# Mutating a nanobody against Massilia DsbA

The target was the disulfide bond formation protein DsbA from *Massilia*.

Target sequence: MPAIVSIHQDDHMIGSRDATIVLIEYGDYQCPYCRRAHAAVKHLQRRLGKQLLFAYRHFPLTNMHPYAEMAAEAAEAAGVQGRFWDMHDALFALQPQFGPHLVADLADRMEIDHDQLLDDLKRRRFQPVVERMAAEGTHLGAARTPTFFINGERHTGDSDEASLATAIMRFVA

Starting nanobody, numbered sequentially along its chain: QVQLQESGGGLVQAGGSLRLSCAASGNLSSLPLIGWYRQAPGKEREFVAAIFRDGDAVYADSVKGRFTISRDNAKNTVYLQMNSLKPEDTAVYYCASLDLRYWGQGTQVTVSS

None of these nanobodies was made or assayed; their structures and binding effects are all predictions.

## CDR1 and CDR3 near the target's C-terminal helix

The first trial put leucine in place of Ile34 in CDR1, and predicted affinity decreased sharply. Ile34 had only grazed the target's Met169, yet the variant could not be placed reliably on the target. So faint a contact does not explain the loss. The starting design remained the current lead.

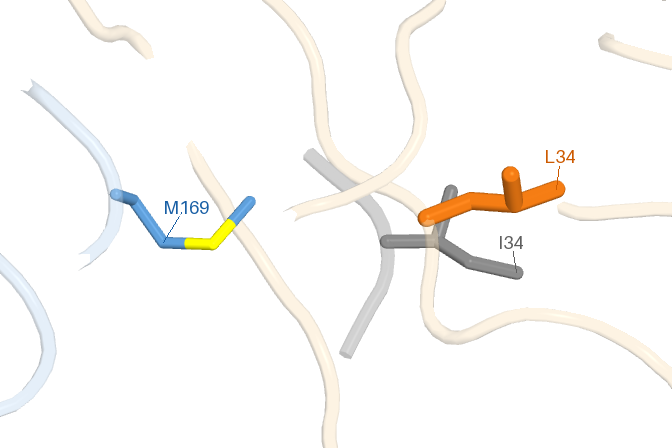
Leucine in place of Ile34, overlaid on the earlier pose near target Met169, with the old side chain gray, the new one orange and the target blue. Here and below, any dashes link polar atoms that lie close in one sampled model; a bond that most other predictions lack is treated as absent in the text.

Valine in place of Leu100 in CDR3 gave a large predicted gain. Leu100 had no consistent partner, the smaller valine merely brushed the target's Val172, and the binder's Leu98 lost contact with target Ile168. These contacts leave the gain unexplained. The variant became the current lead.

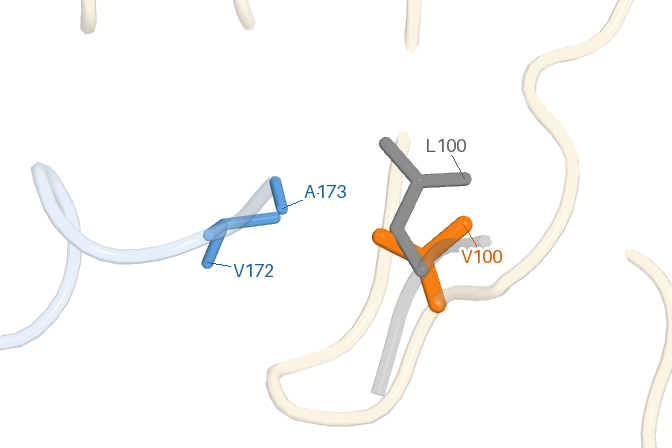
Valine in place of Leu100, with target Val172 and Ala173.

## The CDR loops around target Arg47 and Met169

Tyrosine in place of Phe52 in CDR2, together with arginine in place of Asp99 in CDR3, was expected to hurt. Phe52 had rested against the target's Leu44, Arg47 and Ala165, whereas tyrosine kept only Arg47. Arg99 lay against target Gln51 and hydrogen-bonded to the backbone of target Asp18, where the aspartate had made only glancing contacts. The lost packing may have outweighed the new bond, but the trial did not separate the mutations. Neither was kept.

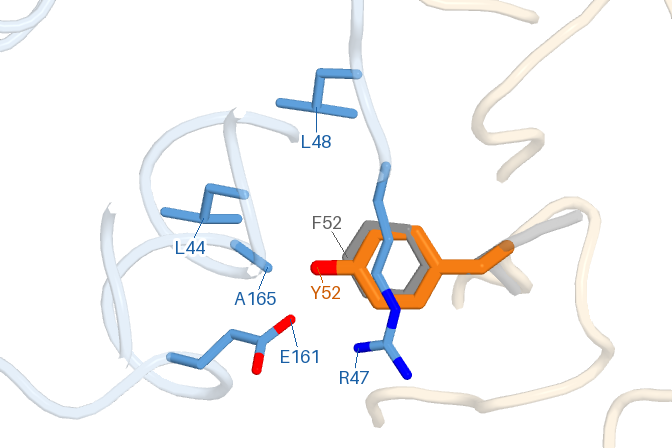
Tyrosine in place of Phe52, with target Leu44, Arg47 and Ala165.

The next trial combined alanine in place of Leu33, phenylalanine in place of Asp56 and isoleucine in place of Leu98, one in each CDR, and predicted affinity increased. Ala33 kept the target's Met169 but no longer reached its Leu48. Phe56 gave up a salt bridge with target Arg47 and spread across Arg47, Glu161 and Ala162. Ile98 sat against target Ile21, Gln51, Met169 and Val172.

The binder's Phe52 also exchanged target Leu44 for Leu48 and Met169, perhaps using room freed by the small alanine. No single mutation could be credited, and all three entered the current lead.

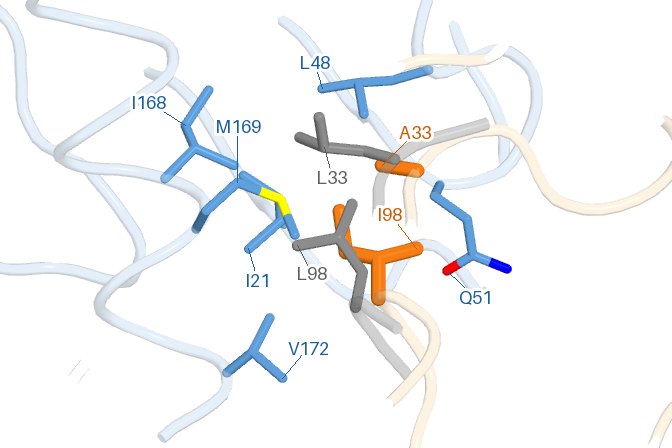
Isoleucine in place of Leu98 and alanine in place of Leu33, with target Ile21, Leu48, Met169 and Val172.

With tryptophan in place of Phe56, valine in place of Tyr59 and glutamate in place of Ile98, the nanobody was far less likely to bind, by the model. No dependable complex emerged, so the new contacts are unknown. Tyr59 in CDR2 had only skimmed target Thr166, while Ile98 had occupied a largely nonpolar patch. Burying a charge there is a plausible cause, since a carboxylate must shed its water. The whole set was dropped.

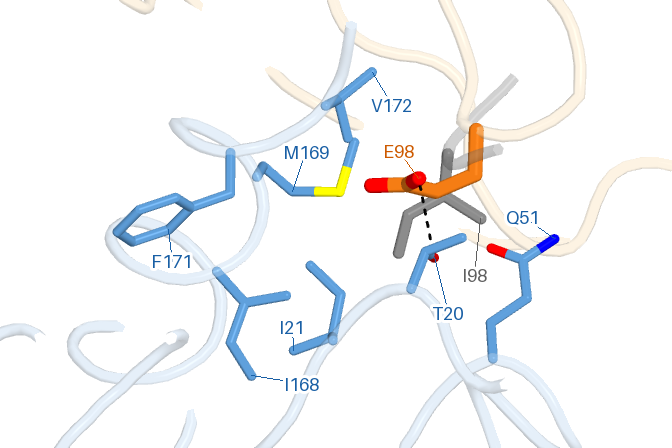
Glutamate in place of Ile98, with target Ile21, Gln51, Met169 and Val172.

Threonine in place of Pro32 in CDR1, paired with tryptophan in place of Phe56, was expected to help. Threonine touched target Leu48, as proline had. The larger tryptophan ring kept the target's Arg47, Glu161 and Ala162 and added Ala165. In CDR3, Ile98 picked up target Thr20, and Asp99 formed a hydrogen bond to target Gln51. Wider aromatic coverage may have contributed, as may a loop freed from proline's constraint. Both mutations were carried into the current lead.

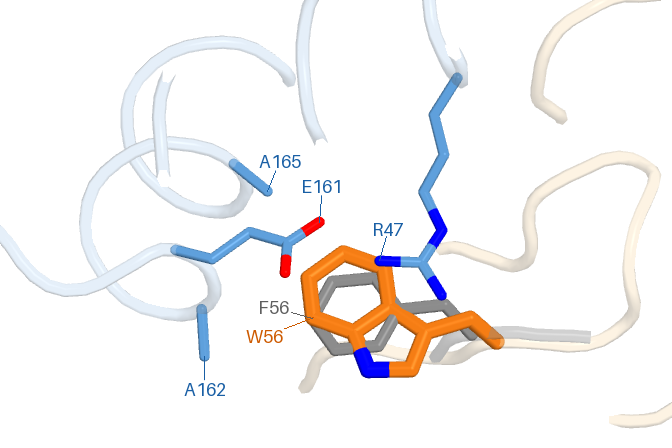
Tryptophan in place of Phe56, with target Arg47, Glu161, Ala162 and Ala165.

Aspartate in place of Trp56 brought a predicted loss. This return to the starting residue restored the salt bridge with target Arg47 but abandoned Glu161, Ala162 and Ala165 on the neighboring helix. Because the mutation stood alone, it suggests that covering this surface was worth more than an ion pair, for which water competes. Trp56 stayed.

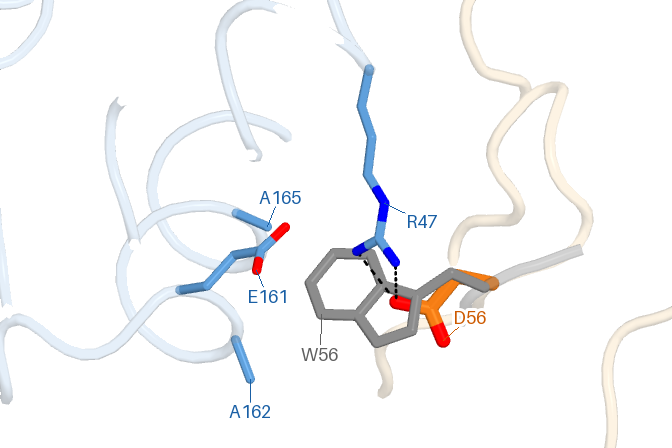
Aspartate in place of Trp56, with target Arg47, Glu161, Ala162 and Ala165.

## CDR3 beside target Ile21 and Val172

With tyrosine in place of Ile98, predicted affinity decreased steeply. Tyrosine retained all of isoleucine's partners, added the target's Ile168 and Phe171, and hydrogen-bonded to the backbone of that Ile168. Elsewhere, the binder's Tyr37 lost target Ala173. The contacts alone hardly account for the result, although the bulky ring may have strained the fit. Touching more of the target need not improve a design, and the current lead kept Ile98.

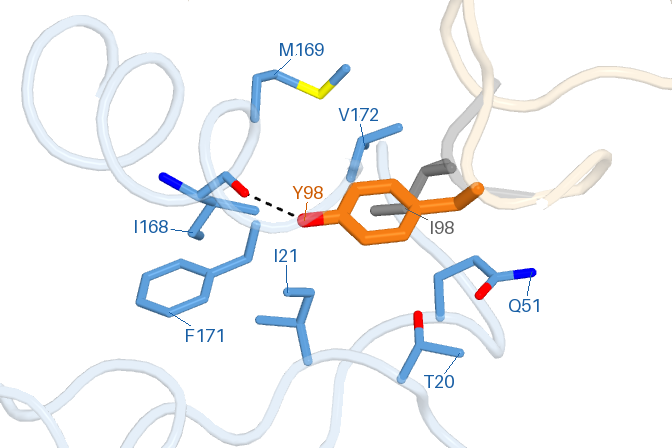
Tyrosine in place of Ile98, with target Ile21, Ile168, Phe171 and Val172.

## The CDR1 and CDR2 edges

Tyrosine in place of Thr32 and arginine in place of Trp56 together produced a large predicted loss. Tyr32 extended beyond target Leu48 to Gly49, Lys50 and Gln51. Arg56 surrendered tryptophan's contacts with target Glu161, Ala162 and Ala165, and brought a positive charge close to the target's Arg47. Repulsion and lost coverage offer a reasonable explanation, though the tyrosine's share is unknown. Both were discarded.

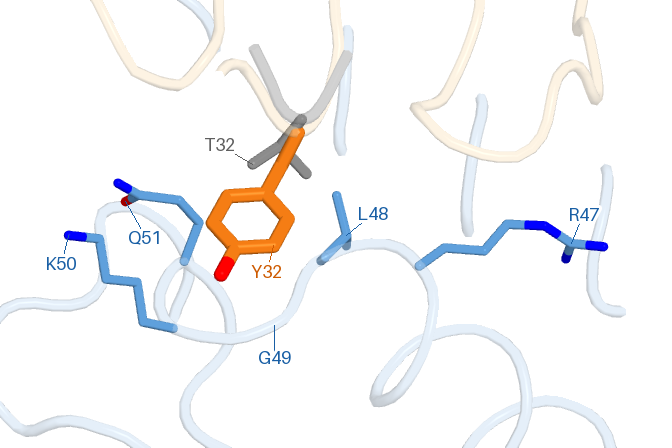
Tyrosine in place of Thr32, with target Leu48, Gly49, Lys50 and Gln51.

Leucine in place of Tyr59 left predicted affinity essentially unchanged. Each side chain made only marginal contact with target Thr166, which fits a position that contributes little directly. The current lead retained tyrosine.

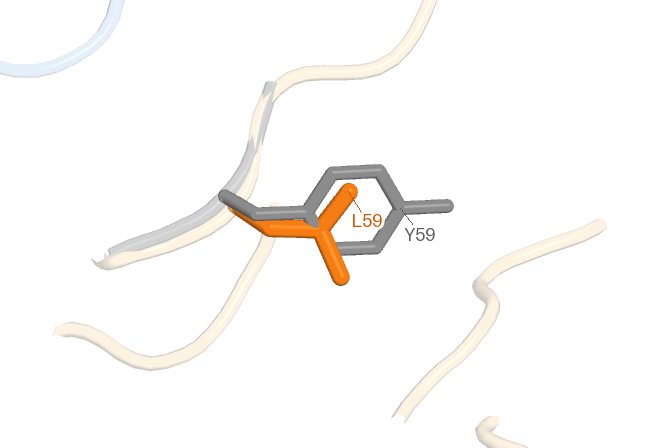
Leucine in place of Tyr59, with no target residue near enough to be drawn.

## CDR2 across the target's helices, and CDR3 at its loops

Tryptophan in place of Phe52, with glycine in place of Asp99, was expected to hurt considerably. Trp52 held the target's Arg47, Ala165 and Met169 but lost Leu48. Glycine removed the hydrogen bond to target Gln51, and the adjacent Ile98 came away from target Ile21. An oversized ring, a more flexible CDR3 or both could be responsible. Neither mutation was adopted.

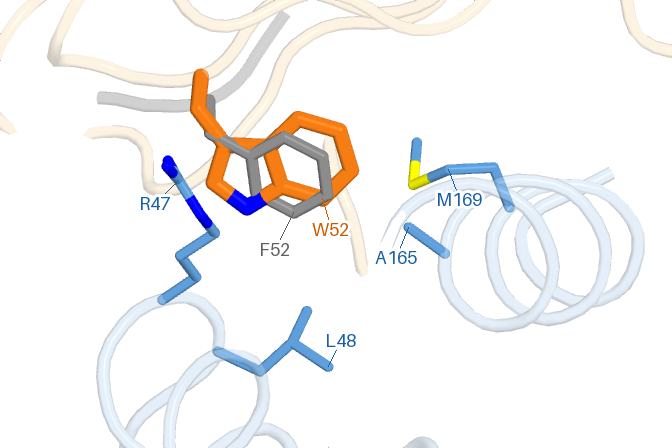
Tryptophan in place of Phe52, with target Arg47, Leu48, Ala165 and Met169.

Aspartate in place of Trp56, leucine in place of Ile98 and proline in place of Asp99 made the nanobody much less likely to bind, by the model. Asp56 again traded broad coverage for the salt bridge with target Arg47. Leu98 lacked isoleucine's contacts with target Ile21 and Met169, and Pro99 leaned on target Gln51 without a hydrogen bond. The loss exceeded that from Asp56 alone, suggesting an added cost in CDR3. The current lead stood.

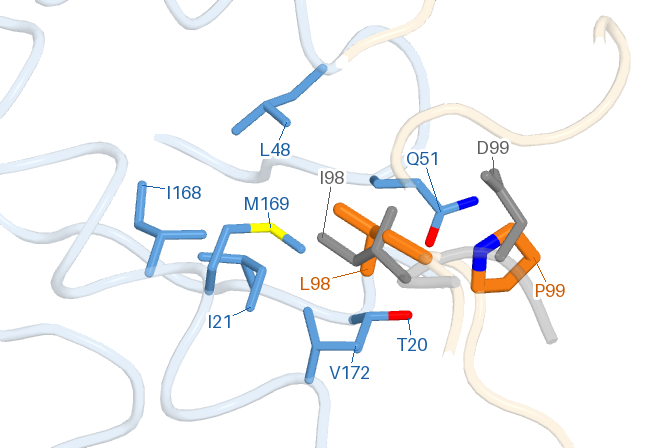
Leucine in place of Ile98 and proline in place of Asp99, with target Ile21, Gln51, Met169 and Val172.

A trial of aspartate in place of Thr32 and valine in place of Phe52 led to a large decrease in predicted affinity. Asp32 kept target Leu48 and gained a salt bridge with target Lys50. Val52 reached only the target's Arg47, losing Leu48, Ala165 and Met169, while the binder's Tyr37, Ile98 and Trp103 also shed contacts. Valine was probably too short to span the two helices, although its effect was not isolated. The pair was set aside.

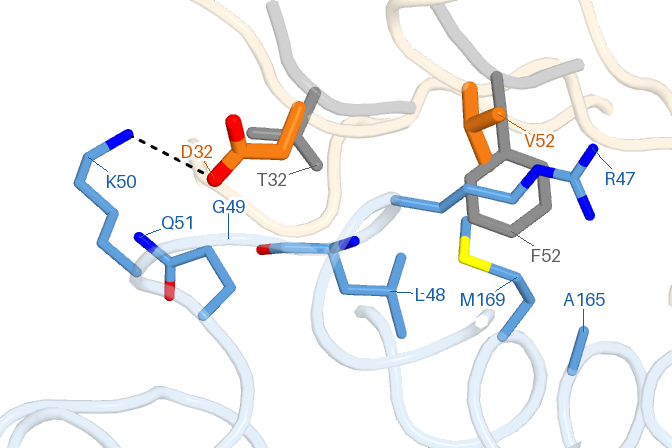
Aspartate in place of Thr32 and valine in place of Phe52, with target Arg47, Leu48, Lys50, Ala165 and Met169.

Tyrosine in place of Val58 in CDR2 caused a large predicted loss. Valine had nestled against the target's Ala162, and the variant yielded no trustworthy bound arrangement. There may be too little room beside the helix for an aromatic ring. Val58 was retained.

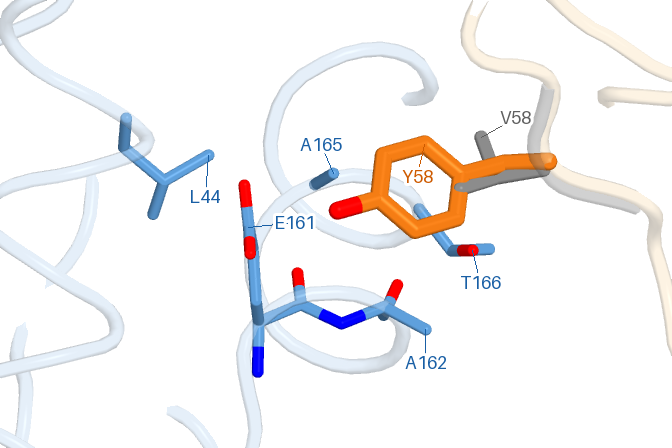
Tyrosine in place of Val58, with target Glu161, Ala162, Ala165 and Thr166.

Tyrosine in place of Phe52, now on its own, decreased predicted affinity. The ring still met the target's Arg47, Leu48, Ala165 and Met169, but the binder's Ile98 lost its own contact with Met169. Tyrosine differs only by a hydroxyl, which may be poorly accommodated in this mostly nonpolar site. Phenylalanine stayed.

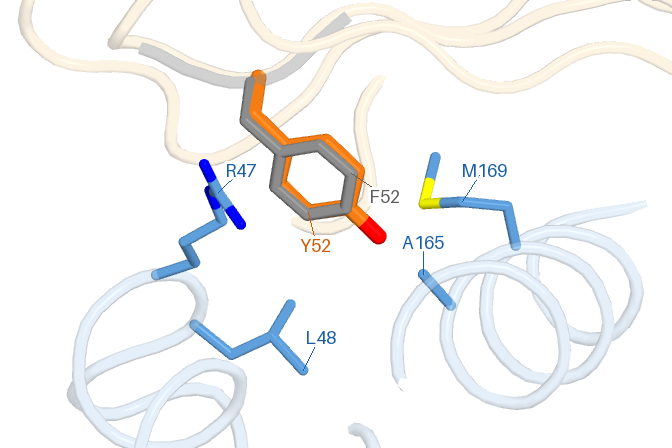
Tyrosine in place of Phe52, with target Arg47, Leu48, Ala165 and Met169.

Aspartate in place of Trp56, combined with leucine in place of Ile98, was expected to hurt. Asp56 once more engaged only target Arg47, while Leu98 this time matched all of isoleucine's contacts. The outcome resembled that of Asp56 alone, so leucine appeared to cost little. By comparison, the heavier loss when Pro99 accompanied these same mutations points to the proline. The current lead was unchanged.

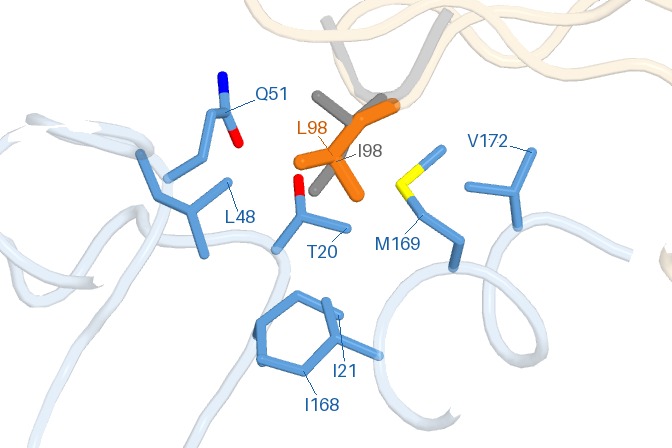
Leucine in place of Ile98, with target Thr20, Ile21, Gln51, Met169 and Val172.

## The whole interface

The best design came from the sixth trial and was far more likely to bind than the starting nanobody, by the model. It carried threonine in place of Pro32, alanine in place of Leu33, tryptophan in place of Asp56, isoleucine in place of Leu98 and valine in place of Leu100. Its interface was predicted with confidence.

Final sequence: QVQLQESGGGLVQAGGSLRLSCAASGNLSSLTAIGWYRQAPGKEREFVAAIFRDGWAVYADSVKGRFTISRDNAKNTVYLQMNSLKPEDTAVYYCASIDVRYWGQGTQVTVSS

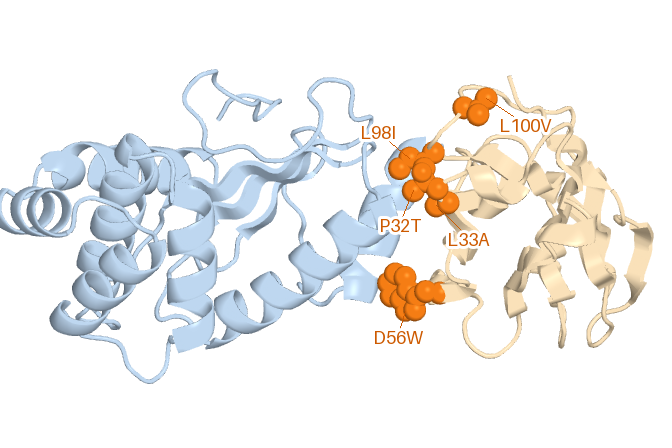
The final complex, with the target pale blue, the binder pale orange and the side chains that differ from the start as orange spheres.

The predictions favored a binder that surrounds the target's Met169 with nonpolar side chains, here Ala33, Phe47, Ala50, Phe52 and Ile98. The framework took part as well: Tyr37 hydrogen-bonded to the backbone of Met169 and, with Trp103, covered target Val172 and Ala173, although no framework position was varied.

In CDR2, the model preferred phenylalanine at 52 to bridge the helices, a broad aromatic such as tryptophan at 56, and a compact valine at 58. In CDR3, it preferred a branched aliphatic residue at 98 and valine over leucine at 100, the only predicted gain traced to a single mutation. Polar contacts completed the interface, with Asp54 paired to target Arg47 and Asp99 to target Gln51.

The predictions argued most directly against leucine at binder position 34, aspartate at 56 and tyrosine at 52, 58 or 98. On the less certain evidence of combined mutations, they also disfavored valine or tryptophan at 52, arginine at 56, glutamate at 98 and proline, glycine or arginine at 99. Overall, they favored well-sized nonpolar side chains over extra salt bridges or sheer bulk.